Design review of a minibinder against an arylesterase

The chemical problem at this site was one of mixed character. On the target, an arylesterase from Pseudomonadota, leucine and tyrosine side chains lie among arginines, aspartates and glycine-bearing loops. A binder had to cover the nonpolar patches while leaving the charges and backbone groups with partners or access to water.

Target sequence: MFVMFAVFTVFTFTTLPAYSASKTILVLGDSLSAEYGLARGKGWVTLLEQGLQQKKIPATVINASISGDTTSGGKARLGTLLEKHHPDVVIIELGGNDALRGLSLKASEDNFKAMIDMVKAQHSKVLLAGMRIPPNYGPDYSERFFFMYGKLAKANKIALVPFLLEGIAEKESLFQPDRIHPIAEAHPAILNNVWPHLLPLLGK

Starting binder, 81 residues: EDFDLDDVRLELFLRFDDDDDDDDDDDRIVRMTIRLVSDDGDVETYRVRYRYKGDKLTPASPDESDDDVELLEEVLEKFSL

Co-folded model of the target and the binder:
Amino acid sequence: MFVMFAVFTVFTFTTLPAYSASKTILVLGDSLSAEYGLARGKGWVTLLEQGLQQKKIPATVINASISGDTTSGGKARLGTLLEKHHPDVVIIELGGNDALRGLSLKASEDNFKAMIDMVKAQHSKVLLAGMRIPPNYGPDYSERFFFMYGKLAKANKIALVPFLLEGIAEKESLFQPDRIHPIAEAHPAILNNVWPHLLPLLGK
Amino acid sequence: EDFDLDDVRLELFLRFDDDDDDDDDDDRIVRMTIRLVSDDGDVETYRVRYRYKGDKLTPASPDESDDDVELLEEVLEKFSL
Repeated sequence: MFVMFAVFTVFTFTTLPAYSASKTILVLGDSLSAEYGLARGKGWVTLLEQGLQQKKIPATVINASISGDTTSGGKARLGTLLEKHHPDVVIIELGGNDALRGLSLKASEDNFKAMIDMVKAQHSKVLLAGMRIPPNYGPDYSERFFFMYGKLAKANKIALVPFLLEGIAEKESLFQPDRIHPIAEAHPAILNNVWPHLLPLLGK
Repeated sequence: EDFDLDDVRLELFLRFDDDDDDDDDDDRIVRMTIRLVSDDGDVETYRVRYRYKGDKLTPASPDESDDDVELLEEVLEKFSL
């Protein structure tokens, strides 16, 4: 009578703790993101960092915004920034200076498309920040400028803030004396416009 | 009577020449009207015709002076995002 002892080898898989992967958010913007005319730490990008910490969302925010930057300027810098920072999410807040200079909408659209393609080639996500320009630029150019953002977001299947300055742009008291840069007190509302569209990209 | 750009409201108006039906929009002539409106209601008006060469604003025609484009660049440096 042969008694076979079955040796059960228990493989203990030591699972490393599931770290909530720290996300890197790159902000590629102009003066609206660069704290122009503000005391340090009063801009919406700094408020984003604080909000992420308060919500205990592990993320690093890299603000690569340059006052006066265009879509052409952003496109020229983006490759080096992607290589350096390897972001999970890129927030593109550009186009206002293109419009102020009368750059063709085709040229701006092509520059945005190129930037979107560069980010997607890194397997990273894009959040495009939509903008409007003043109506004194004429209704045709102004409408086409605004609709360009929605068109890009739809065609490229990327996230969109419909209008970065929603609830702010109509209130002269929320602007600095130049009447184009929001005051510090407006920046919480700018963050509130961004926040609902950014959180899904962070898996939240 | 030098305008201080800090003391004026800027109004910009764009037009494009409608005769370009080719596929190269970045060669379009842009017509910018610049209105500098003082607190007293005085208005100075400038009309600039230009195009892009890469990122650079240039006169609309090669024989035109840079003076109006240089004015536009000064205005836009002050009132840029």

All structures and binding outcomes here came from computation, and none from experiment. Each variant was built on and compared with the reference, the best design up to that point, beginning with the starting binder. Changes always refer to binder residues.

Variant 1. Arg28→Phe, in the second strand, gave a large predicted loss of affinity. Arg28 had sat near the target's Arg144, so removing its charge might have relieved a repulsion. However, the variant could not be placed reliably on the target, and the contacts did not explain the loss. The change was dropped.

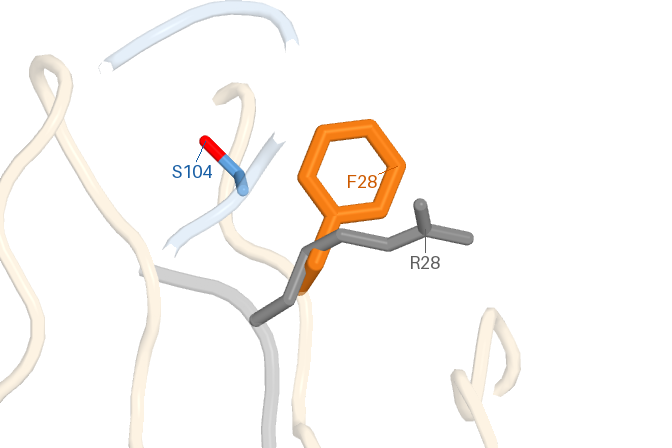
Arg28→Phe laid onto the reference pose near target Ser104, with the old side chain gray, the new one orange and target residues blue, as in all close-ups. Throughout, dashed lines are the polar contacts of just the one model drawn; the text goes by what most predictions agree on, which may be fewer bonds.

Variant 2. With Tyr50→Glu + Tyr52→His + Phe79→Tyr, predicted binding was severely impaired. Both third-strand tyrosines had rested against the target's Arg101 and hydrogen-bonded to its backbone, while Phe79, near the binder's C-terminus, had made only marginal contact. No dependable complex emerged. Shorter, more polar side chains may have failed to reach and cover Arg101, though no single change could be blamed. None was kept.

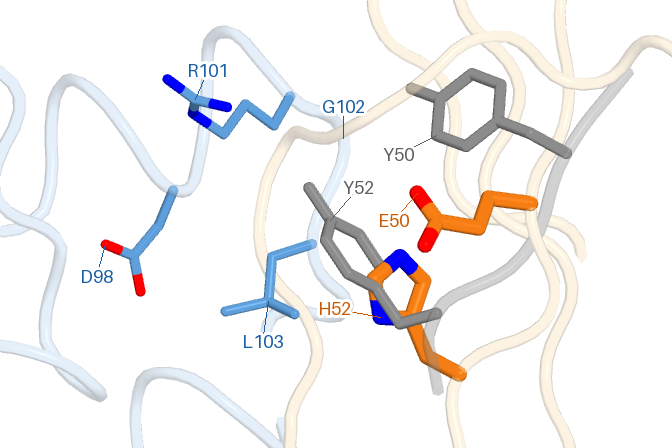
Tyr50→Glu and Tyr52→His laid onto the reference pose beside target Asp98, Arg101, Gly102 and Leu103.

Variant 3. When the binder carried Phe16→Ile + Val30→Leu + Tyr50→Val, its predicted affinity fell steeply. These positions, one on each of three strands, had met the target's Tyr141, Gly102 and Arg101, respectively. The variant's placement was uncertain. It gave up two aromatic rings and a hydrogen-bonding hydroxyl, which suggested that hydrophobicity alone was a poor substitute. The set was discarded.

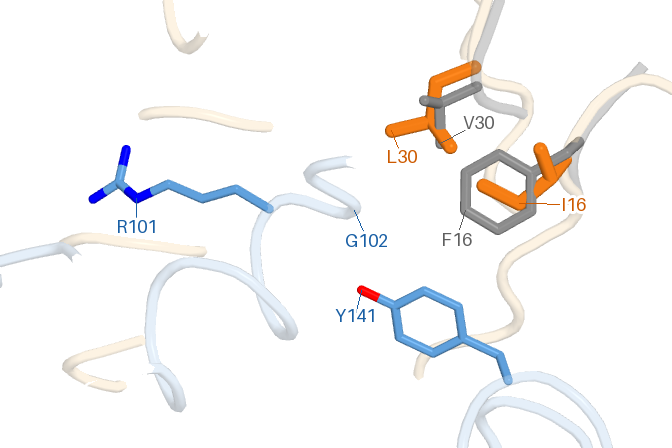
Phe16→Ile and Val30→Leu laid onto the reference pose near target Arg101, Gly102 and Tyr141.

Variant 4. Leu76→Phe + Leu81→Val left the binder's predicted hold about as it was. The terminal Leu81 had occupied a pocket lined by the target's Leu32, Gly96, Leu100 and Ile180, with its backbone hydrogen-bonded to target Ser31, Gly68 and Asn97. The shorter valine only grazed the target. In the binder's helix, Phe76 kept the contact with target Arg101 and added Leu100, while binder Asp25 gained a hydrogen bond to target Ser104. These additions may have offset the vacated pocket. The reference stayed.

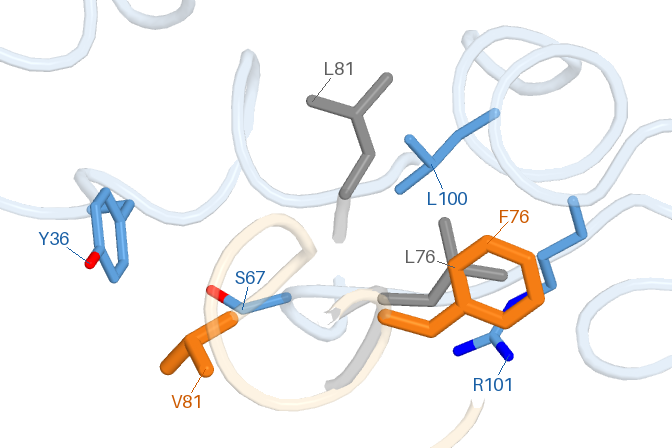
Leu76→Phe and Leu81→Val near target Tyr36, Ser67, Leu100 and Arg101, with the old binder laid onto the new pose.

Variant 5. Asp23→Phe was expected to weaken binding greatly. Asp23 lay in the acidic loop between the first two strands and had no persistent partner on the target. The variant had no trustworthy bound arrangement, so the contacts offered no explanation. The change was not adopted.

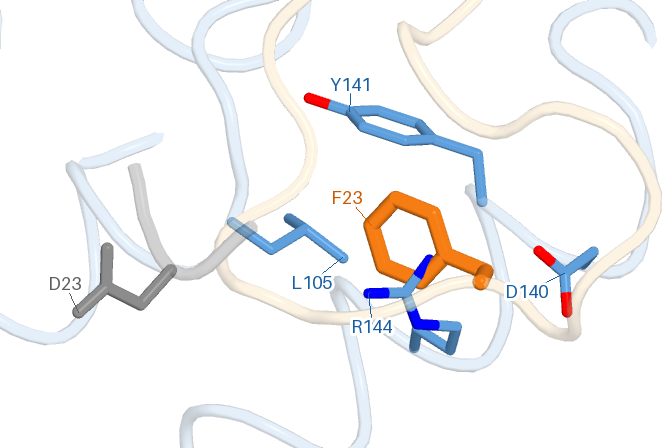
Asp23→Phe laid onto the reference pose near target Leu105, Asp140, Tyr141 and Arg144.

Variant 6. Asp23→Val + Leu81→Arg pushed predicted binding downward. The binder could not be positioned with any certainty. Arginine would have put a charge where leucine had enjoyed largely nonpolar surroundings, a plausible penalty, but the loop change at position 23 could also have contributed. Both were dropped.

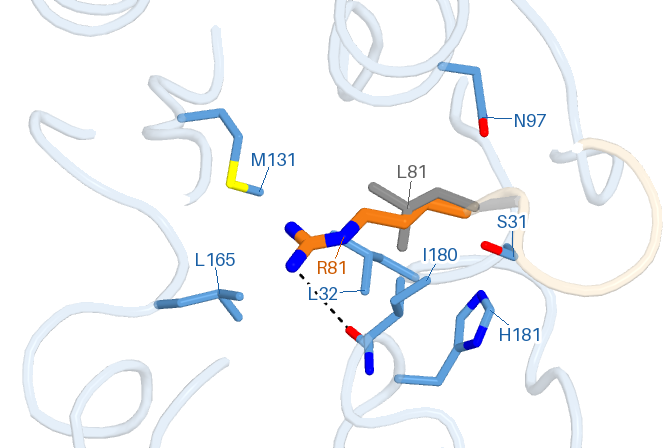
Leu81→Arg among target Ser31, Leu32, Asn97, Met131, Ile180 and His181.

Variant 7. Tyr52→Arg + Glu77→Asp + Leu81→Tyr gave a large predicted gain in affinity. Tyr81 preserved the leucine's pocket contacts and backbone hydrogen bonds and also reached the target's Asp30. A ring with a polar tip plausibly suited a nonpolar pocket that included an acid. Arg52 hydrogen-bonded to the backbone of target Gly102, where the tyrosine had used Arg101, and lay against Leu103 and Ser104. Position 77, in the helix, had no lasting contact before or after. Elsewhere, binder Arg28 was no longer close to target Arg144. The credit could not be divided, and all three changes entered the new reference.

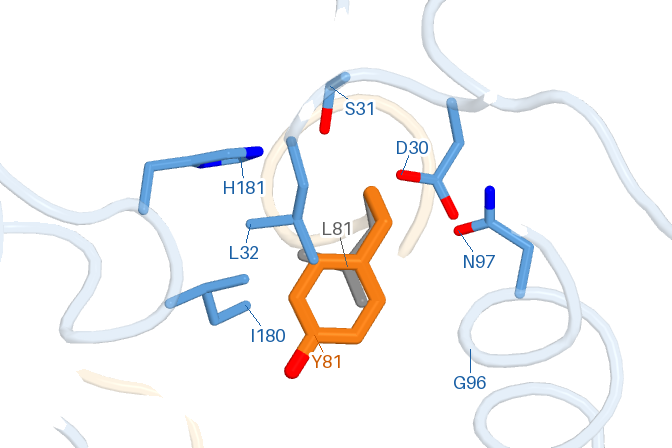
Leu81→Tyr among target Asp30, Ser31, Leu32, Gly96, Asn97, Ile180 and His181.

Variant 8. With Glu11→Tyr + Leu14→Phe + Lys78→Gln, modelled binding was badly impaired. Leu14, in the first strand, had fitted against the target's Gly102, Tyr137 and Tyr141. Phenylalanine lost Tyr141 and met Arg101 instead, perhaps because the ring fitted poorly between the tyrosines. Tyr11 made fuller contact with target Asn136 than the glutamate had, and helix position 78 remained peripheral. New salt bridges from binder Arg9 and Asp39 to target Glu172 and Arg179, respectively, did not rescue the variant, which was set aside.

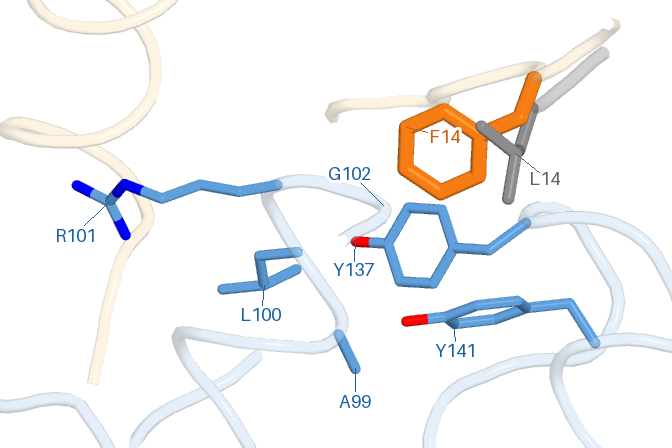
Leu14→Phe beside target Arg101, Gly102, Tyr137 and Tyr141.

Variant 9. When the binder carried Asp23→Phe + Asp24→Glu + Asp55→Leu, its computed affinity dropped sharply. Asp23 had only brushed the target's Arg144, whereas Phe23 settled against Leu105, Asp140, Tyr141 and Arg144 and formed a backbone hydrogen bond with Leu105. Glu24 kept the salt bridge to target Arg144 but lost the contact with Lys106 and the hydrogen bond from its own backbone to Ser104. In the loop after the third strand, Leu55 traded a hydrogen bond with target Ser72 for contact with Leu103. These losses may have outweighed the ring's new contacts. The reference was retained.

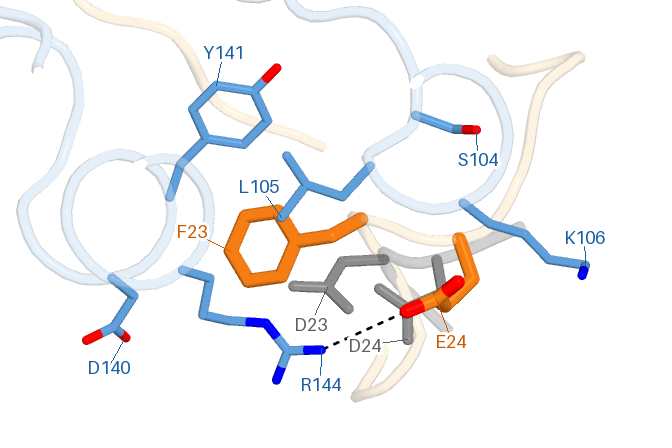
Asp23→Phe and Asp24→Glu near target Ser104, Leu105, Lys106, Asp140, Tyr141 and Arg144.

Variant 10. Glu11→Met + Asp55→Asn + Ser80→Arg left the predicted hold much looser. Met11 lost a faint contact with the target's Asn136. Asn55, like the leucine before it, left target Ser72 for Leu103. Next to the terminal tyrosine, Arg80 kept its backbone hydrogen bond to target His181 and added contact with Gly68. The cause was unclear, although this variant, like the last, removed negative charge from a binder facing several arginines. Nothing was carried forward.

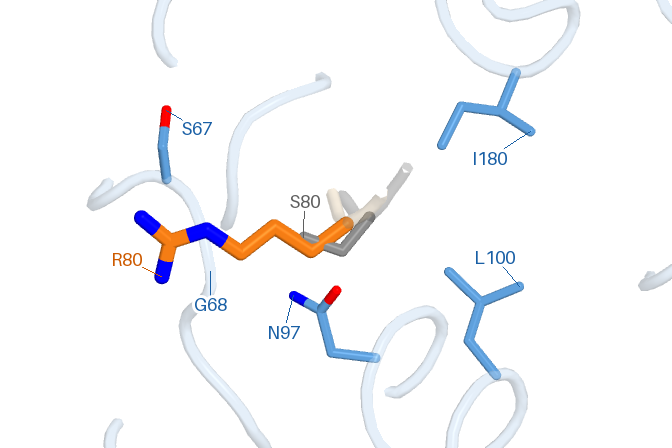
Ser80→Arg near target Ser67, Gly68, Asn97, Leu100 and Ile180.

Variant 11. Val30→Gln, in the second strand, was expected to improve binding. Valine had only skimmed the target's Gly102, but the longer glutamine hydrogen-bonded to its backbone. An amide suits glycine, which offers backbone groups and no side chain. The surroundings also adjusted: binder Leu14 gained a backbone hydrogen bond with target Asn136, and binder Asp77 formed a salt bridge with target Arg101. Binder Arg52 switched its hydrogen bond from Gly102 to the Arg101 backbone, which binder Tyr50 released. As the only change, Gln30 could be credited with the gain, and it joined the reference.

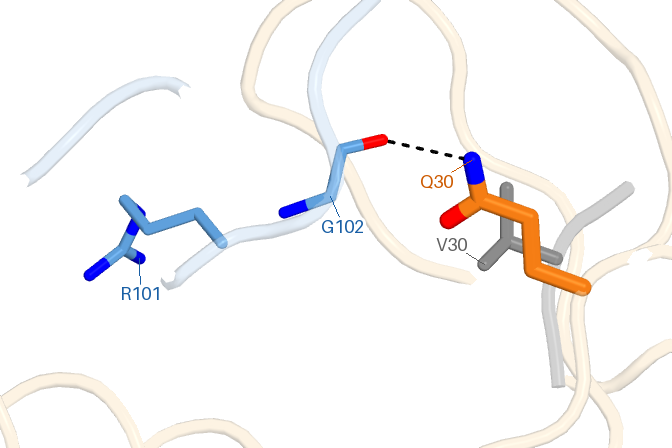
Val30→Gln beside target Arg101 and Gly102.

Variant 12. Leu12→Phe, in the first strand, drove predicted binding far downward. Like leucine, the phenylalanine touched the target's Tyr137 and hydrogen-bonded through its backbone to Asn136. However, binder Leu14 and Arg15 lost their hydrogen bonds to Asn136, and binder Tyr81 lost contact with target His181. The bulkier ring probably displaced the strand, so that the cost appeared at other positions. Leucine stayed.

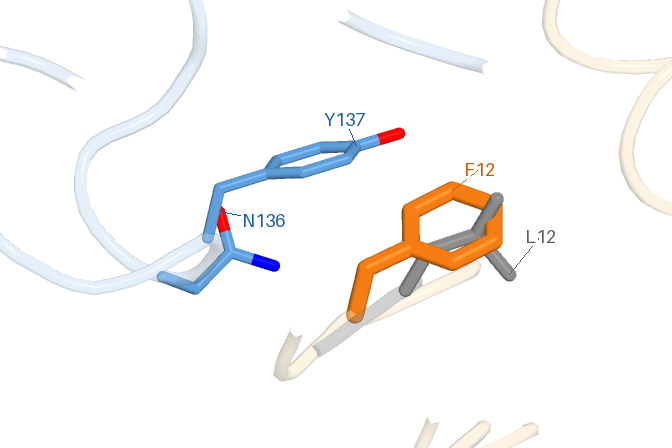
Leu12→Phe beside target Asn136 and Tyr137.

Variant 13. Phe13→Ser, one residue further along, gave a predicted loss of affinity. The ring had lain against the target's Asn136, and serine replaced that contact with a hydrogen bond to the Asn136 backbone. Binder Leu14 lost its own bond there, and the salt bridge from binder Asp77 to target Arg101 disappeared. A small polar group apparently could not replace the ring's support of this arrangement. Phenylalanine stayed.

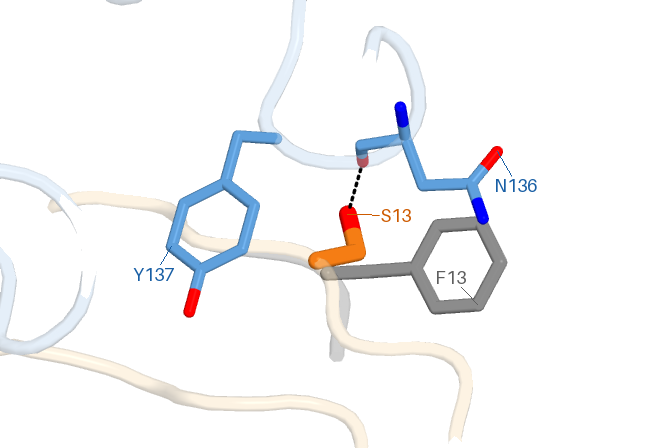
Phe13→Ser beside target Asn136 and Tyr137.

Variant 14. With Glu11→Arg + Arg15→His, both in the first strand, predicted binding was heavily impaired. Glu11 had lacked a regular partner, while Arg11 brought a positive charge near the target's Arg179. Arg15 had hydrogen-bonded to the backbone of target Asn136, but the shorter histidine made no lasting contact. The backbone bonds from binder Leu12 and Leu14 to Asn136 also vanished. Repulsion and lost reach could each have loosened the strand, and neither change was kept.

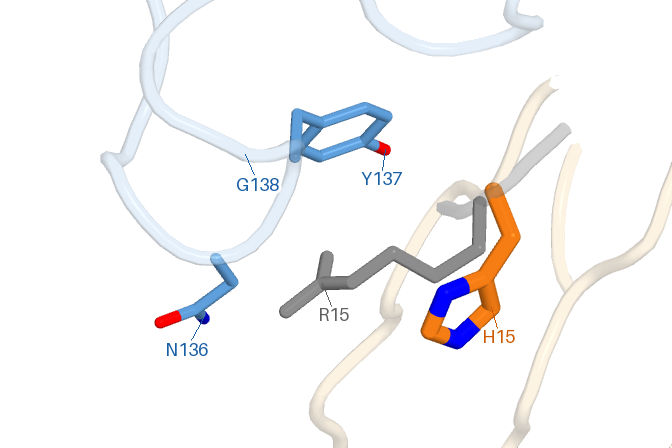
Arg15→His near target Asn136, Tyr137 and Gly138.

Variant 15. When the binder carried Asp23→Phe + Asp55→Glu, its predicted affinity rose. Asp23 had no stable partner in this reference, while Phe23 again lay against the target's Leu105, Asp140, Tyr141 and Arg144, with a backbone hydrogen bond to Leu105. Binder Asp24, unchanged this time, gained a salt bridge to Arg144. Glu55 kept its negative charge and turned a glancing contact with target Leu103 into a fuller one. Binder Arg52 returned its hydrogen bond to target Gly102. Since Phe23 had been unfavorable in variants 5 and 9, its value seemed to depend on the surrounding sequence, and its share could not be separated from that of Glu55. Both changes were kept.

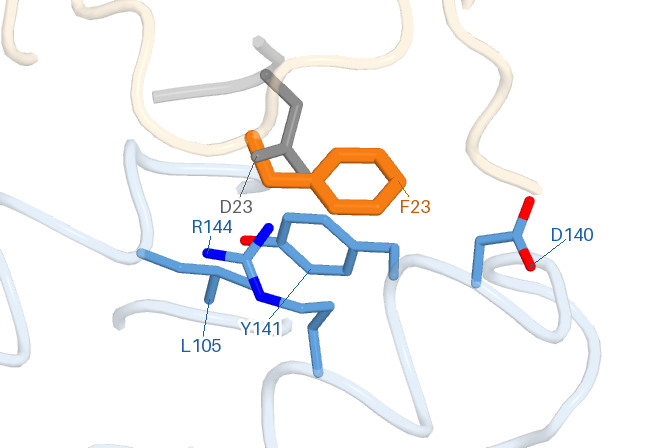
Asp23→Phe beside target Leu105, Asp140, Tyr141 and Arg144.

Variant 15 was the best design overall, with a confidently modelled interface and predicted binding far better than the start. It carried Asp23→Phe + Val30→Gln + Tyr52→Arg + Asp55→Glu + Glu77→Asp + Leu81→Tyr.

Final binder: EDFDLDDVRLELFLRFDDDDDDFDDDDRIQRMTIRLVSDDGDVETYRVRYRRKGEKLTPASPDESDDDVELLEEVLDKFSY

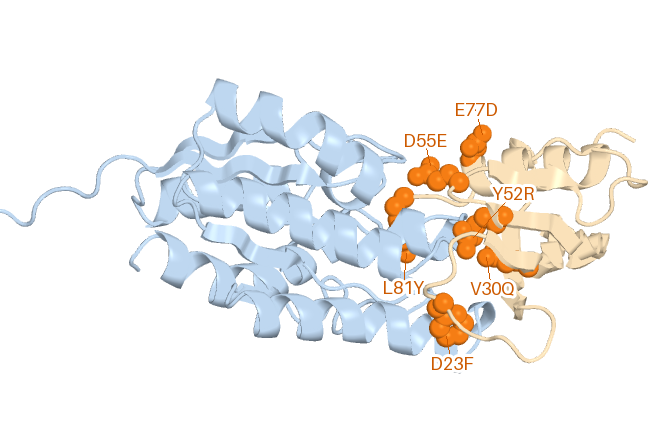
The whole final complex, with the target pale blue, the binder pale orange and side chains that differ from the start shown as orange spheres.

For this target, the predictions favored a first strand held against target Asn136, Tyr137 and Tyr141 by binder Leu12, Phe13, Leu14, Arg15 and Phe16. Along target Arg101 to Leu103, they favored long polar side chains able to reach the backbone, most clearly binder Gln30. Binder Arg52, Glu55 and Asp77 served the same region but were adopted only in combinations. The same caveat applied to Tyr81, which filled the pocket at target Leu32, Leu100 and Ile180 while keeping its backbone hydrogen bonds, and to Phe23, which sat by target Tyr141 and Arg144 with the acidic binder Asp24 alongside.

The predictions disfavored phenylalanine at binder position 12, serine at 13, and phenylalanine at 28 or 23 as a lone change to the starting sequence. Evidence from combined changes also argued for caution about replacing Tyr50, enlarging Leu14, lengthening Asp24, shortening Arg15, neutralizing position 55 or placing arginine at 11 or 81. A new contact was generally no advantage when it cost the existing hydrogen bonds around target Asn136.